The starting design is an antibody Fv modelled against a DUF1508 domain-containing protein from Pseudonocardiaceae, where it sits across helices and a short strand. Every structure and outcome described here is a computational prediction, with no laboratory measurement behind it.

Target sequence: MAVARFQIYRSSASGVTWRFLSANNRSLGQAVGGFPSVDACARAVAELRESLVNSTPALSRDTQLWSWRLRLGGTDLVVSSRRYHRRVQAQYACRSFLDLVGPAPVAAVEHF

Starting design: VH: QVQLQESGPGLVKPSQTLSLTCSFSGFSLTTPGTGAGWIRQPSGKGLEWLAYISYKGKTYYNPSLKSRLTISKDTSKNQVSLKITSVTAADTAVYFCARVFLRFGDYWGQGTLVTVSS VL: DIQMTQSTSSLSASVGDRVTITCRASQRISTLLAWYQQKPGKAVKLLIFYAFLLQSGVPSRFSGSGSGTDYTLTISSLQQEDFATYFCQQLYSYPQTFGQGTKLEIK

Structure prediction before any mutation:
């Protein structure tokens, strides 16, 4: 049985990055861009947790789909991994991420 | 299920110190990113924010009550406390505690009435 | 301190009505605003946080909107259980002040 967690991994498109997985292994949120190392990515996750209280969510619509982001000042820290057909779906997804992210463990991944 | 329960003296004499305790169940104060706050409501009036204690123990107070307030927490007992010194009749109110998650009070207690009277 | 103003102290409406309650901040608060429902003898209930995010267990007939200094809570089709007092709270700075409340009464 999986738990909601951060996963640090290597992406061919972004280099080292993180995503946040639900207990059902669905990606809820992810980093905006990549990081120069696993250590830098892990520090970014730690900093995200400490800065959540100062971050603000935003909803946006691109074409016909909704997404959510978390911003600190003018900088996006997190973007939703999915896009949603209805605004309320994006709202619930953002709330779910916020509820889960505080206690969630970090799992470093892997190869390449 | 998250539940909060306020406990207080009911009646306090003027000039004494009012002490309140909030007990949490269904949730631990050791959970990262969460804190606790106190709010009061005099009869027939609006809500007044009093104090907040963060996950890491930093405290914030309503400056209108100056240095009369002290908020503290005891994570081993899963409790948060508030003290108000030198009380007057103006301190008569229903006192609420709340769990604070990302700045907002997402669960509140039912409140406890404190009357300041000779 | 940031002052929160709910210009309407009391509002009468019927079941099924669309109701809008407003809240104005004395300065910009960057959507750091919550809406609460209070009924006599019951714990205060969080409805909306970050101006537009619905708290878990709150019916979808409740919605929030606004930015800058002007914020609204909307109930799209009023139900019997929605008659209560509603207040906003700014979360931008300490003290985290509340609006005076808007009492929603049955017509």
């Amino acid at each position: 049985m999986a738990v909601a967690r951060f996963q640090i991994y290597r992406s061919s498109a972004s280099g080292v990055t993180w995503r946040f997985l639900s207990a059902n292994n669905r990606s809820l949120g992810q980093a905006v861009g990549g990081f120069p190392s696993v250590d830098a990515c892990a520090r970014a996750v730690a900093e995200l947790r400490e800065s959540l209280v100062n971050s603000t969510p935003a909803l946006s619509r691109d074409t016909q789909l909704w997404s959510w982001r978390l911003r600190l000042g003018g900088t996006d820290l997190v973007v939703s991994s999915r896009r949603y057909h209805r605004r309320v779906q994006a709202q619930y997804a953002c709330r779910s991420f916020l509820d889960l992210v505080g206690p969630a463990p970090v799992a470093a991944v892997e190869h390449f | 299920q998250v539940q909060l329960q306020e406990s207080g003296p009911g009646l306090v004499k003027p000039s004494q110190t009012l002490s309140l305790t909030c007990s949490f169940s269904g949730f631990s104060l050791t959970t990262p990113g969460t804190g606790a706050g106190w709010i009061r409501q005099p009869s027939g009036k609006g809500l007044e924010w009093l104090a907040y204690i963060s996950y890491k123990g930093k405290t914030y107070y309503n400056p209108s009550l100056k240095s009369r307030l002290t908020i503290s927490k005891d994570t081993s007992k899963n409790q948060v406390s508030l003290k108000i010194t030198s009380v007057t009749a103006a301190d008569t109110a229903v006192y609420f505690c709340a769990r604070v998650f990302l700045r907002f009070g997402d669960y509140w207690g039912q409140g406890t009435l404190v009357t300041v009277s000779s | 301190d940031i002052q929160m103003t709910q210009s309407t102290s009391s509002l009468s409406a019927s079941v099924g009505d669309r109701v809008t309650i407003t809240c104005r901040a004395s300065q910009r608060i960057s959507t750091l605003l919550a809406w609460y429902q209070q009924k006599p003898g019951k714990a205060v209930k969080l409805l909306i946080f970050y101006a537009f995010l619905l708290q878990s267990g709150v019916p979808s007939r409740f919605s929030g909107s606004g930015s800058g200094t002007d914020y609204t809570l909307t109930i799209s089709s009023l139900q019997q259980e929605d008659f209560a007092t509603y207040f906003c709270q700014q979360l931008y700075s300490y003290p985290q002040t509340f609006g005076q409340g808007t009492k929603l009464e049955i017509k």

Binder residues are marked HC (heavy chain) or LC (light chain), and numbering is sequential along each chain. In CDR-H3, HC F101 rests on target L98 and D99, HC L102 lies against target L52 and L98, and HC R103 hydrogen-bonds to target N54 and the V53 backbone. HC K56 pairs with target E50. CDR-L1 reaches target T56, while CDR-L2 spans the target's T56–L59 strand and the helix bearing Q91 and R95.

## Variant 1: HC L102V

HC L102V pushes predicted binding sharply downward from the starting design, which remains the incumbent, or best so far. Leucine bridges target L52 and L98, whereas the valine variant has no reliable pose. The shorter, β-branched side chain may be unable to span this hydrophobic patch.

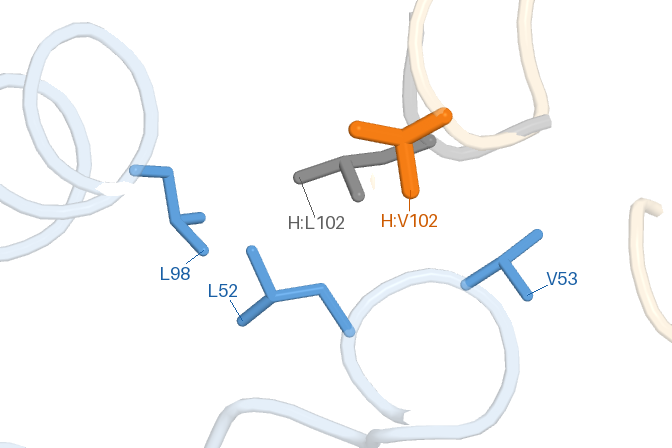
HC L102V is shown with the old side chain in gray, the new one in orange, and target L52, V53 and L98 in blue. Here and below, any dashes link polar atoms that lie close in one sampled model; the text goes by what most predictions agree on, which may be fewer bonds.

## Variant 2: LC S30H

The computed effect of LC S30H is strongly unfavorable for binding. This CDR-L1 serine only grazes target T56, yet with histidine the Fv cannot be placed confidently. So slight a contact does not explain the loss.

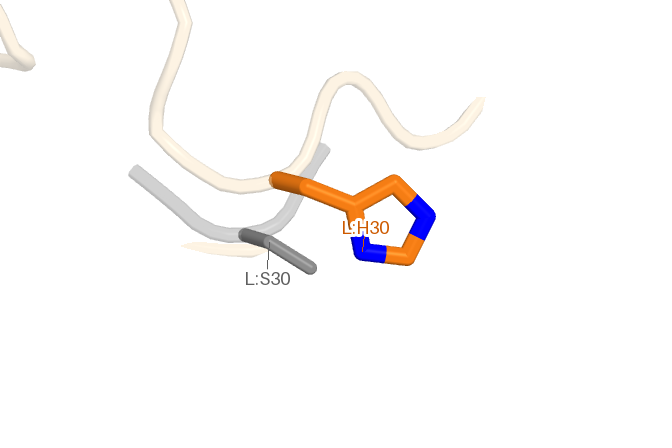
LC S30H is shown with no target residue near enough to draw.

## Variant 3: LC F49Y

Compared with the incumbent, the binder carrying LC F49Y shows a loss of predicted affinity. The framework phenylalanine lies against target R95, and tyrosine leaves the pose uncertain. Its added hydroxyl may be hard to accommodate here.

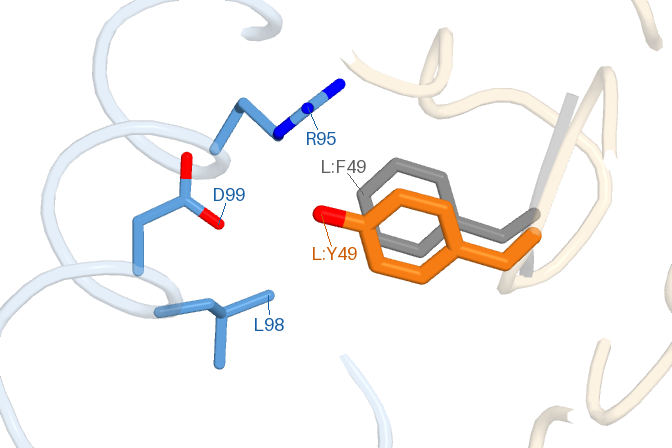
LC F49Y appears beside target R95, L98 and D99.

## Variant 4: HC K56F

In terms of modelled binding, HC K56F is a large step backward. The CDR-H2 lysine forms a salt bridge with target E50, which phenylalanine cannot replace, and no dependable pose emerges. The charge pair probably helps anchor the heavy chain.

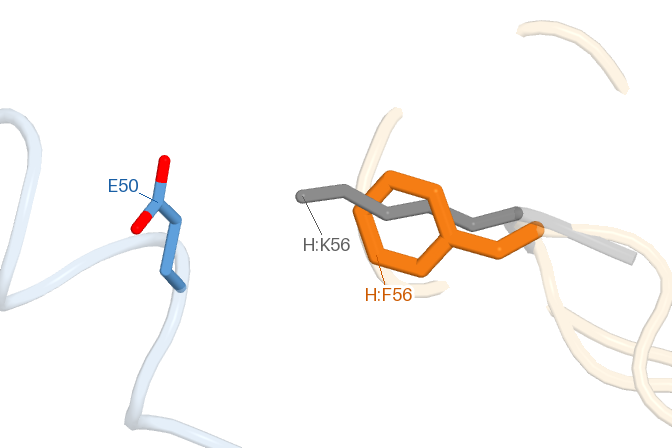
HC K56F appears beside target E50.

## Variant 5: HC P32I

The binder is changed by HC P32I, with essentially no net effect on predicted binding. The CDR-H1 proline makes no steady contact, and isoleucine merely brushes target G102, apparently too lightly to matter. Proline is retained.

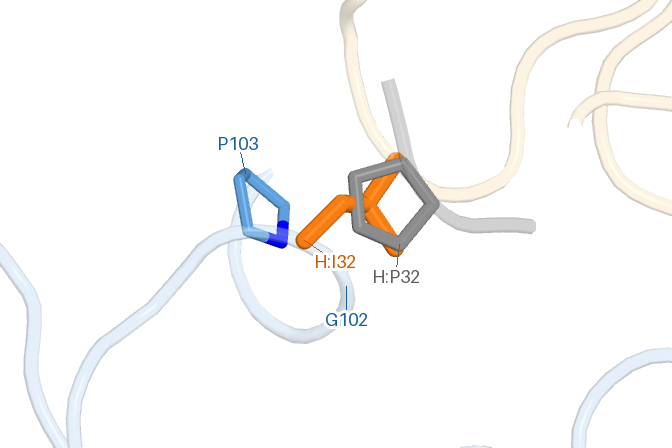
HC P32I is drawn with target G102 and P103.

## Variant 6: LC L32F

The binder carrying LC L32F far outperforms the incumbent in predicted binding and replaces it. Leucine contacts target T56, whereas phenylalanine covers both N54 and T56, suggesting that a broad ring fits this surface better. Elsewhere, LC Y50 reaches target L98 and LC L54 gains a backbone hydrogen bond to target R95, while LC F52 loses its own to target Q91.

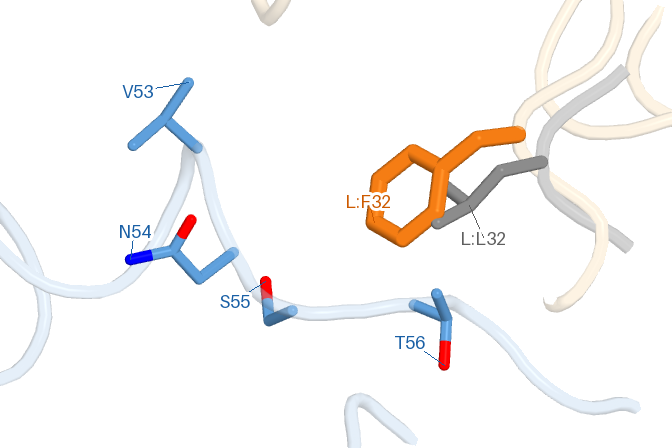
LC L32F is drawn with target V53, N54, S55 and T56.

## Variant 7: HC G33L

HC G33L pushes predicted binding upward and joins LC F32 in the incumbent. Glycine offers no steady contact, while leucine extends from CDR-H1 onto target L52. The added hydrophobic burial plausibly outweighs the loss of contact between LC Y50 and target L98.

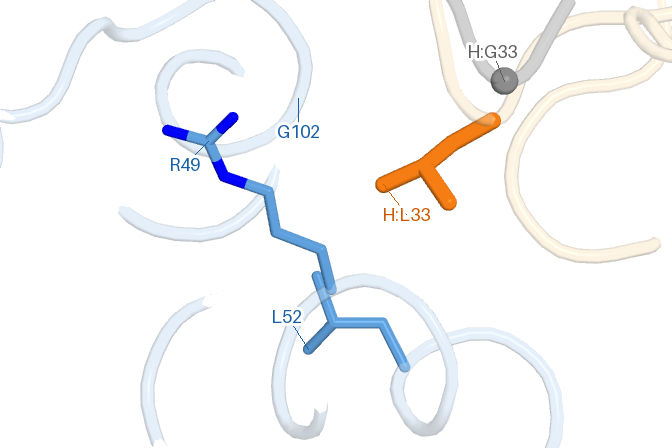
HC G33L is shown near target R49, L52 and G102.

## Variant 8: HC L102F

The computed effect of HC L102F is roughly neutral for binding, so leucine stays. Both side chains lie against target L52 and L98. The patch seems to accept a larger hydrophobic group without rewarding the extra size.

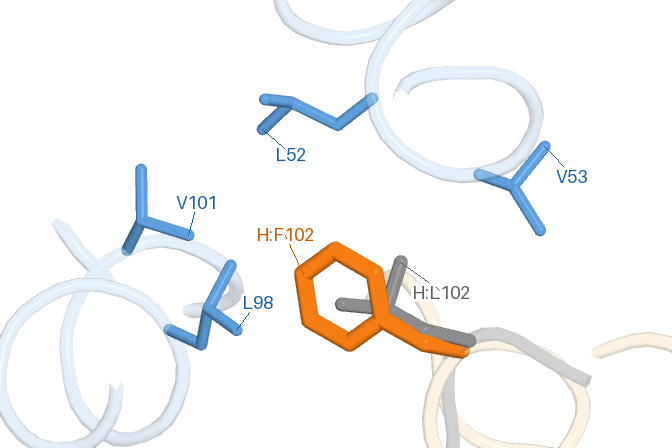
HC L102F is shown among target L52, V53, L98 and V101.

## Variant 9: LC F32N

Compared with the incumbent, the binder carrying LC F32N loses predicted affinity. Asparagine trades the ring's packing on target N54 and T56 for a hydrogen bond to T56. HC R103 also loses its bond to target N54, and LC Y50 leaves target T56. New CDR-L2 contacts with target Q91, Y92 and C94 apparently fail to compensate.

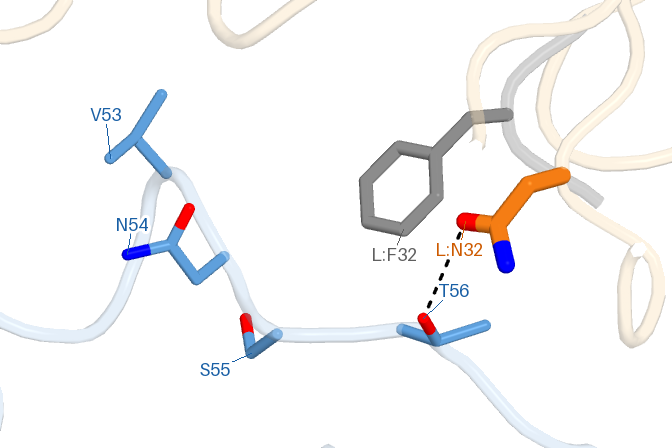
LC F32N appears beside target V53 through T56.

## Variant 10: LC F32N and LC L54Q

In terms of modelled binding, LC F32N with LC L54Q is a step backward from the incumbent. Asparagine again replaces ring packing with a hydrogen bond to target T56. At LC 54, leucine skims target Q91, Y92 and R95, and glutamine skims the last two. The outcome resembles that of LC F32N alone, suggesting that glutamine changes little.

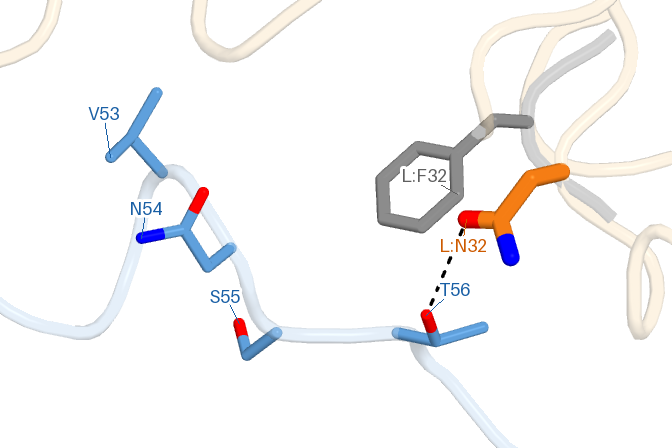
The LC F32N edit of this pair is shown with target V53 through T56.

## Variant 11: LC F32L

The binder is changed by LC F32L, and predicted binding is impaired. The restored leucine keeps contact with target T56 but gives up N54, although CDR-L2 regains contacts with target Q91 and Y92. The ring's wider coverage thus appears to matter with HC L33 present as well.

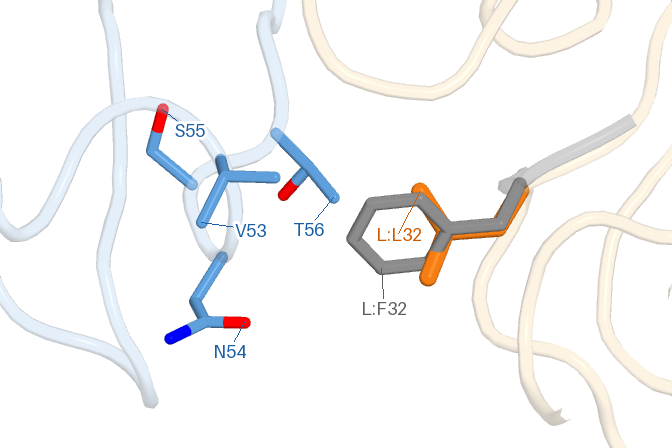
LC F32L is drawn with target V53 through T56.

## Variant 12: HC L102I and LC F32L

The binder carrying HC L102I and LC F32L falls far below the incumbent in predicted binding. Isoleucine keeps target L98 but shifts from L52 to V53, while LC L32 again misses target N54. The loss exceeds that from LC F32L alone, which, together with the valine result, suggests that β-branching suits HC 102 poorly.

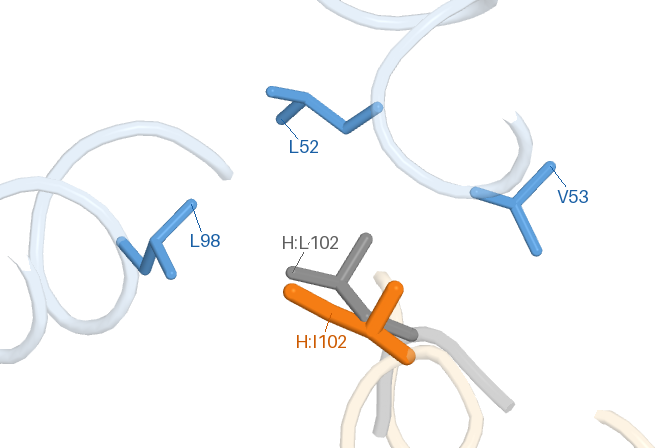
HC L102I is shown among target L52, V53 and L98.

## Variant 13: HC F101Y and LC F32N

Together, HC F101Y and LC F32N push predicted binding sharply downward. Tyrosine preserves the ring's contact with target L98 and adds a hydrogen bond to its backbone. However, LC N32 now scarcely reaches target T56, and LC Y50 exchanges target T56 for L98. The pair fares worse than LC F32N alone, perhaps because the new bond favors a position that loosens the light chain's hold on the strand.

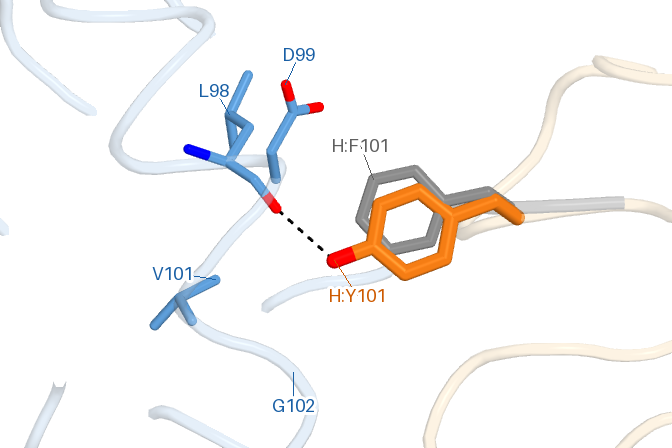
HC F101Y appears beside target L98, D99, V101 and G102.

## Variant 14: LC L53S

The computed effect of LC L53S is strongly unfavorable for binding. Leucine contacts target P57 and Q91, linking strand and helix, and the serine variant has no trustworthy pose. A small polar side chain probably leaves that space unfilled.

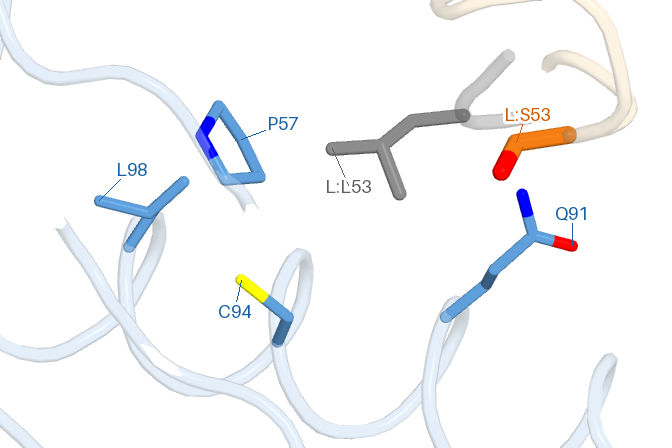
LC L53S is drawn with target P57, Q91, C94 and L98.

## Variant 15: LC S30E

Compared with the incumbent, the binder carrying LC S30E shows about the same predicted affinity, and serine stays. Both residues only graze target T56. Since glutamate is tolerated, the histidine result seems to reflect more than a need for a small residue.

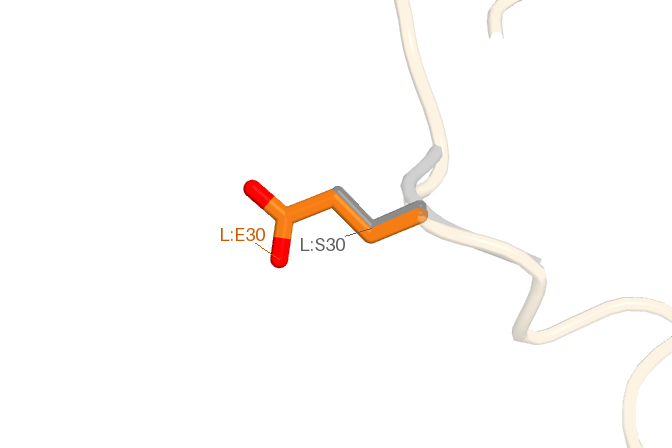
LC S30E is shown with no target residue within drawing range.

## Variant 16: HC L33E and LC Y50S

In terms of modelled binding, HC L33E with LC Y50S is a step backward. Glutamate gives up target L52 and only brushes R49 and V53, while serine keeps target P57 but loses T56. Contacts appear elsewhere, including HC F104 against target R95. Both edits remove packing surface, so either could account for the loss.

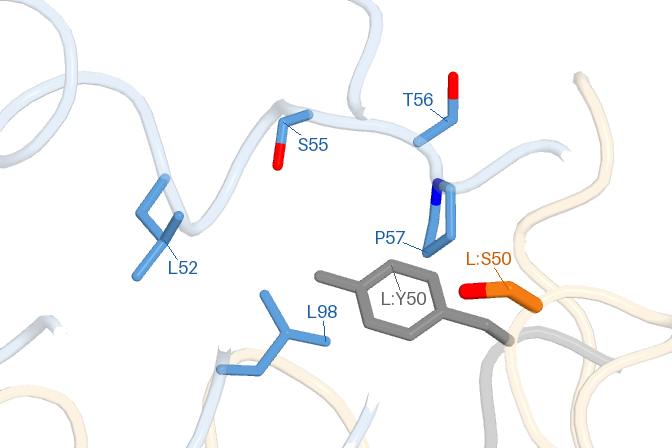
LC Y50S is shown near target L52, S55, T56, P57 and L98.

## Variant 17: HC F101Y and LC Q55R

The binder is changed by HC F101Y and LC Q55R, and predicted binding is enhanced, making this the incumbent. Where phenylalanine rests on target L98 alone, tyrosine contacts L98 and G102 and hydrogen-bonds to both backbones. At LC 55, glutamine's hydrogen bond to target R95 gives way to a backbone-mediated one. LC Y50, L53 and S56 gain contacts with target L98, C94 and R95, respectively. Neither edit is tested alone, and tyrosine fares poorly alongside LC N32, so the credit belongs to the pair.

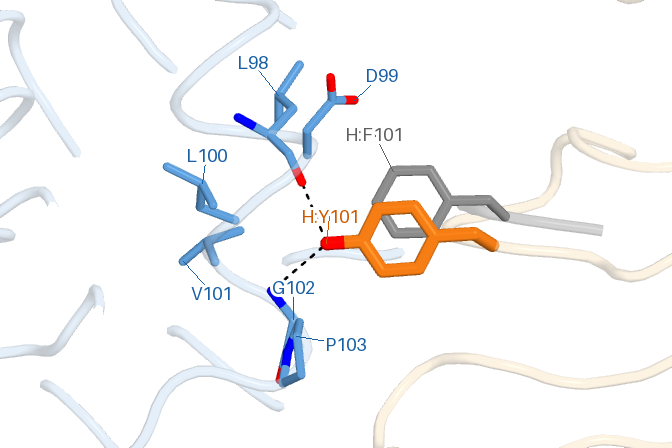
HC F101Y is drawn with target L98 through P103.

## The resulting design

The best design overall is variant 17, which carries HC G33L, HC F101Y, LC L32F and LC Q55R. It has a confidently modelled interface and is predicted to bind far better than the start.

Final design: VH: QVQLQESGPGLVKPSQTLSLTCSFSGFSLTTPLTGAGWIRQPSGKGLEWLAYISYKGKTYYNPSLKSRLTISKDTSKNQVSLKITSVTAADTAVYFCARVYLRFGDYWGQGTLVTVSS VL: DIQMTQSTSSLSASVGDRVTITCRASQRISTFLAWYQQKPGKAVKLLIFYAFLLRSGVPSRFSGSGSGTDYTLTISSLQQEDFATYFCQQLYSYPQTFGQGTKLEIK

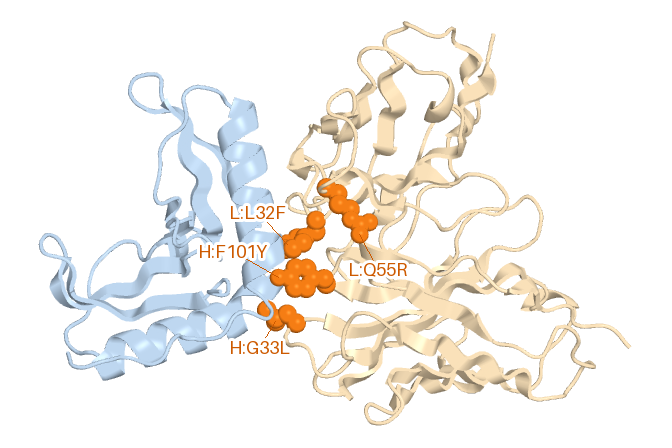
The whole complex shows the target in pale blue and the binder in pale orange, with side chains that differ from the start as orange spheres.

Against this target, the predictions favor broad hydrophobic and aromatic packing supported by a few polar anchors. Target L52 is best met by leucine at HC 33 and leucine or phenylalanine at HC 102. Phenylalanine is preferred at LC 32, over target N54 and T56, and at LC 49, against target R95, while leucine at LC 53 links strand and helix. The favored polar arrangement keeps HC K56 opposite target E50 and HC R103 on target V53 and N54, and includes HC Y101 together with LC R55.

The predictions disfavor β-branched residues at HC 102, phenylalanine in place of the HC 56 charge, leucine or asparagine at LC 32, tyrosine at LC 49, serine at LC 53 and histidine at LC 30. They also argue against replacing HC L33 and LC Y50 together with polar residues that pack less.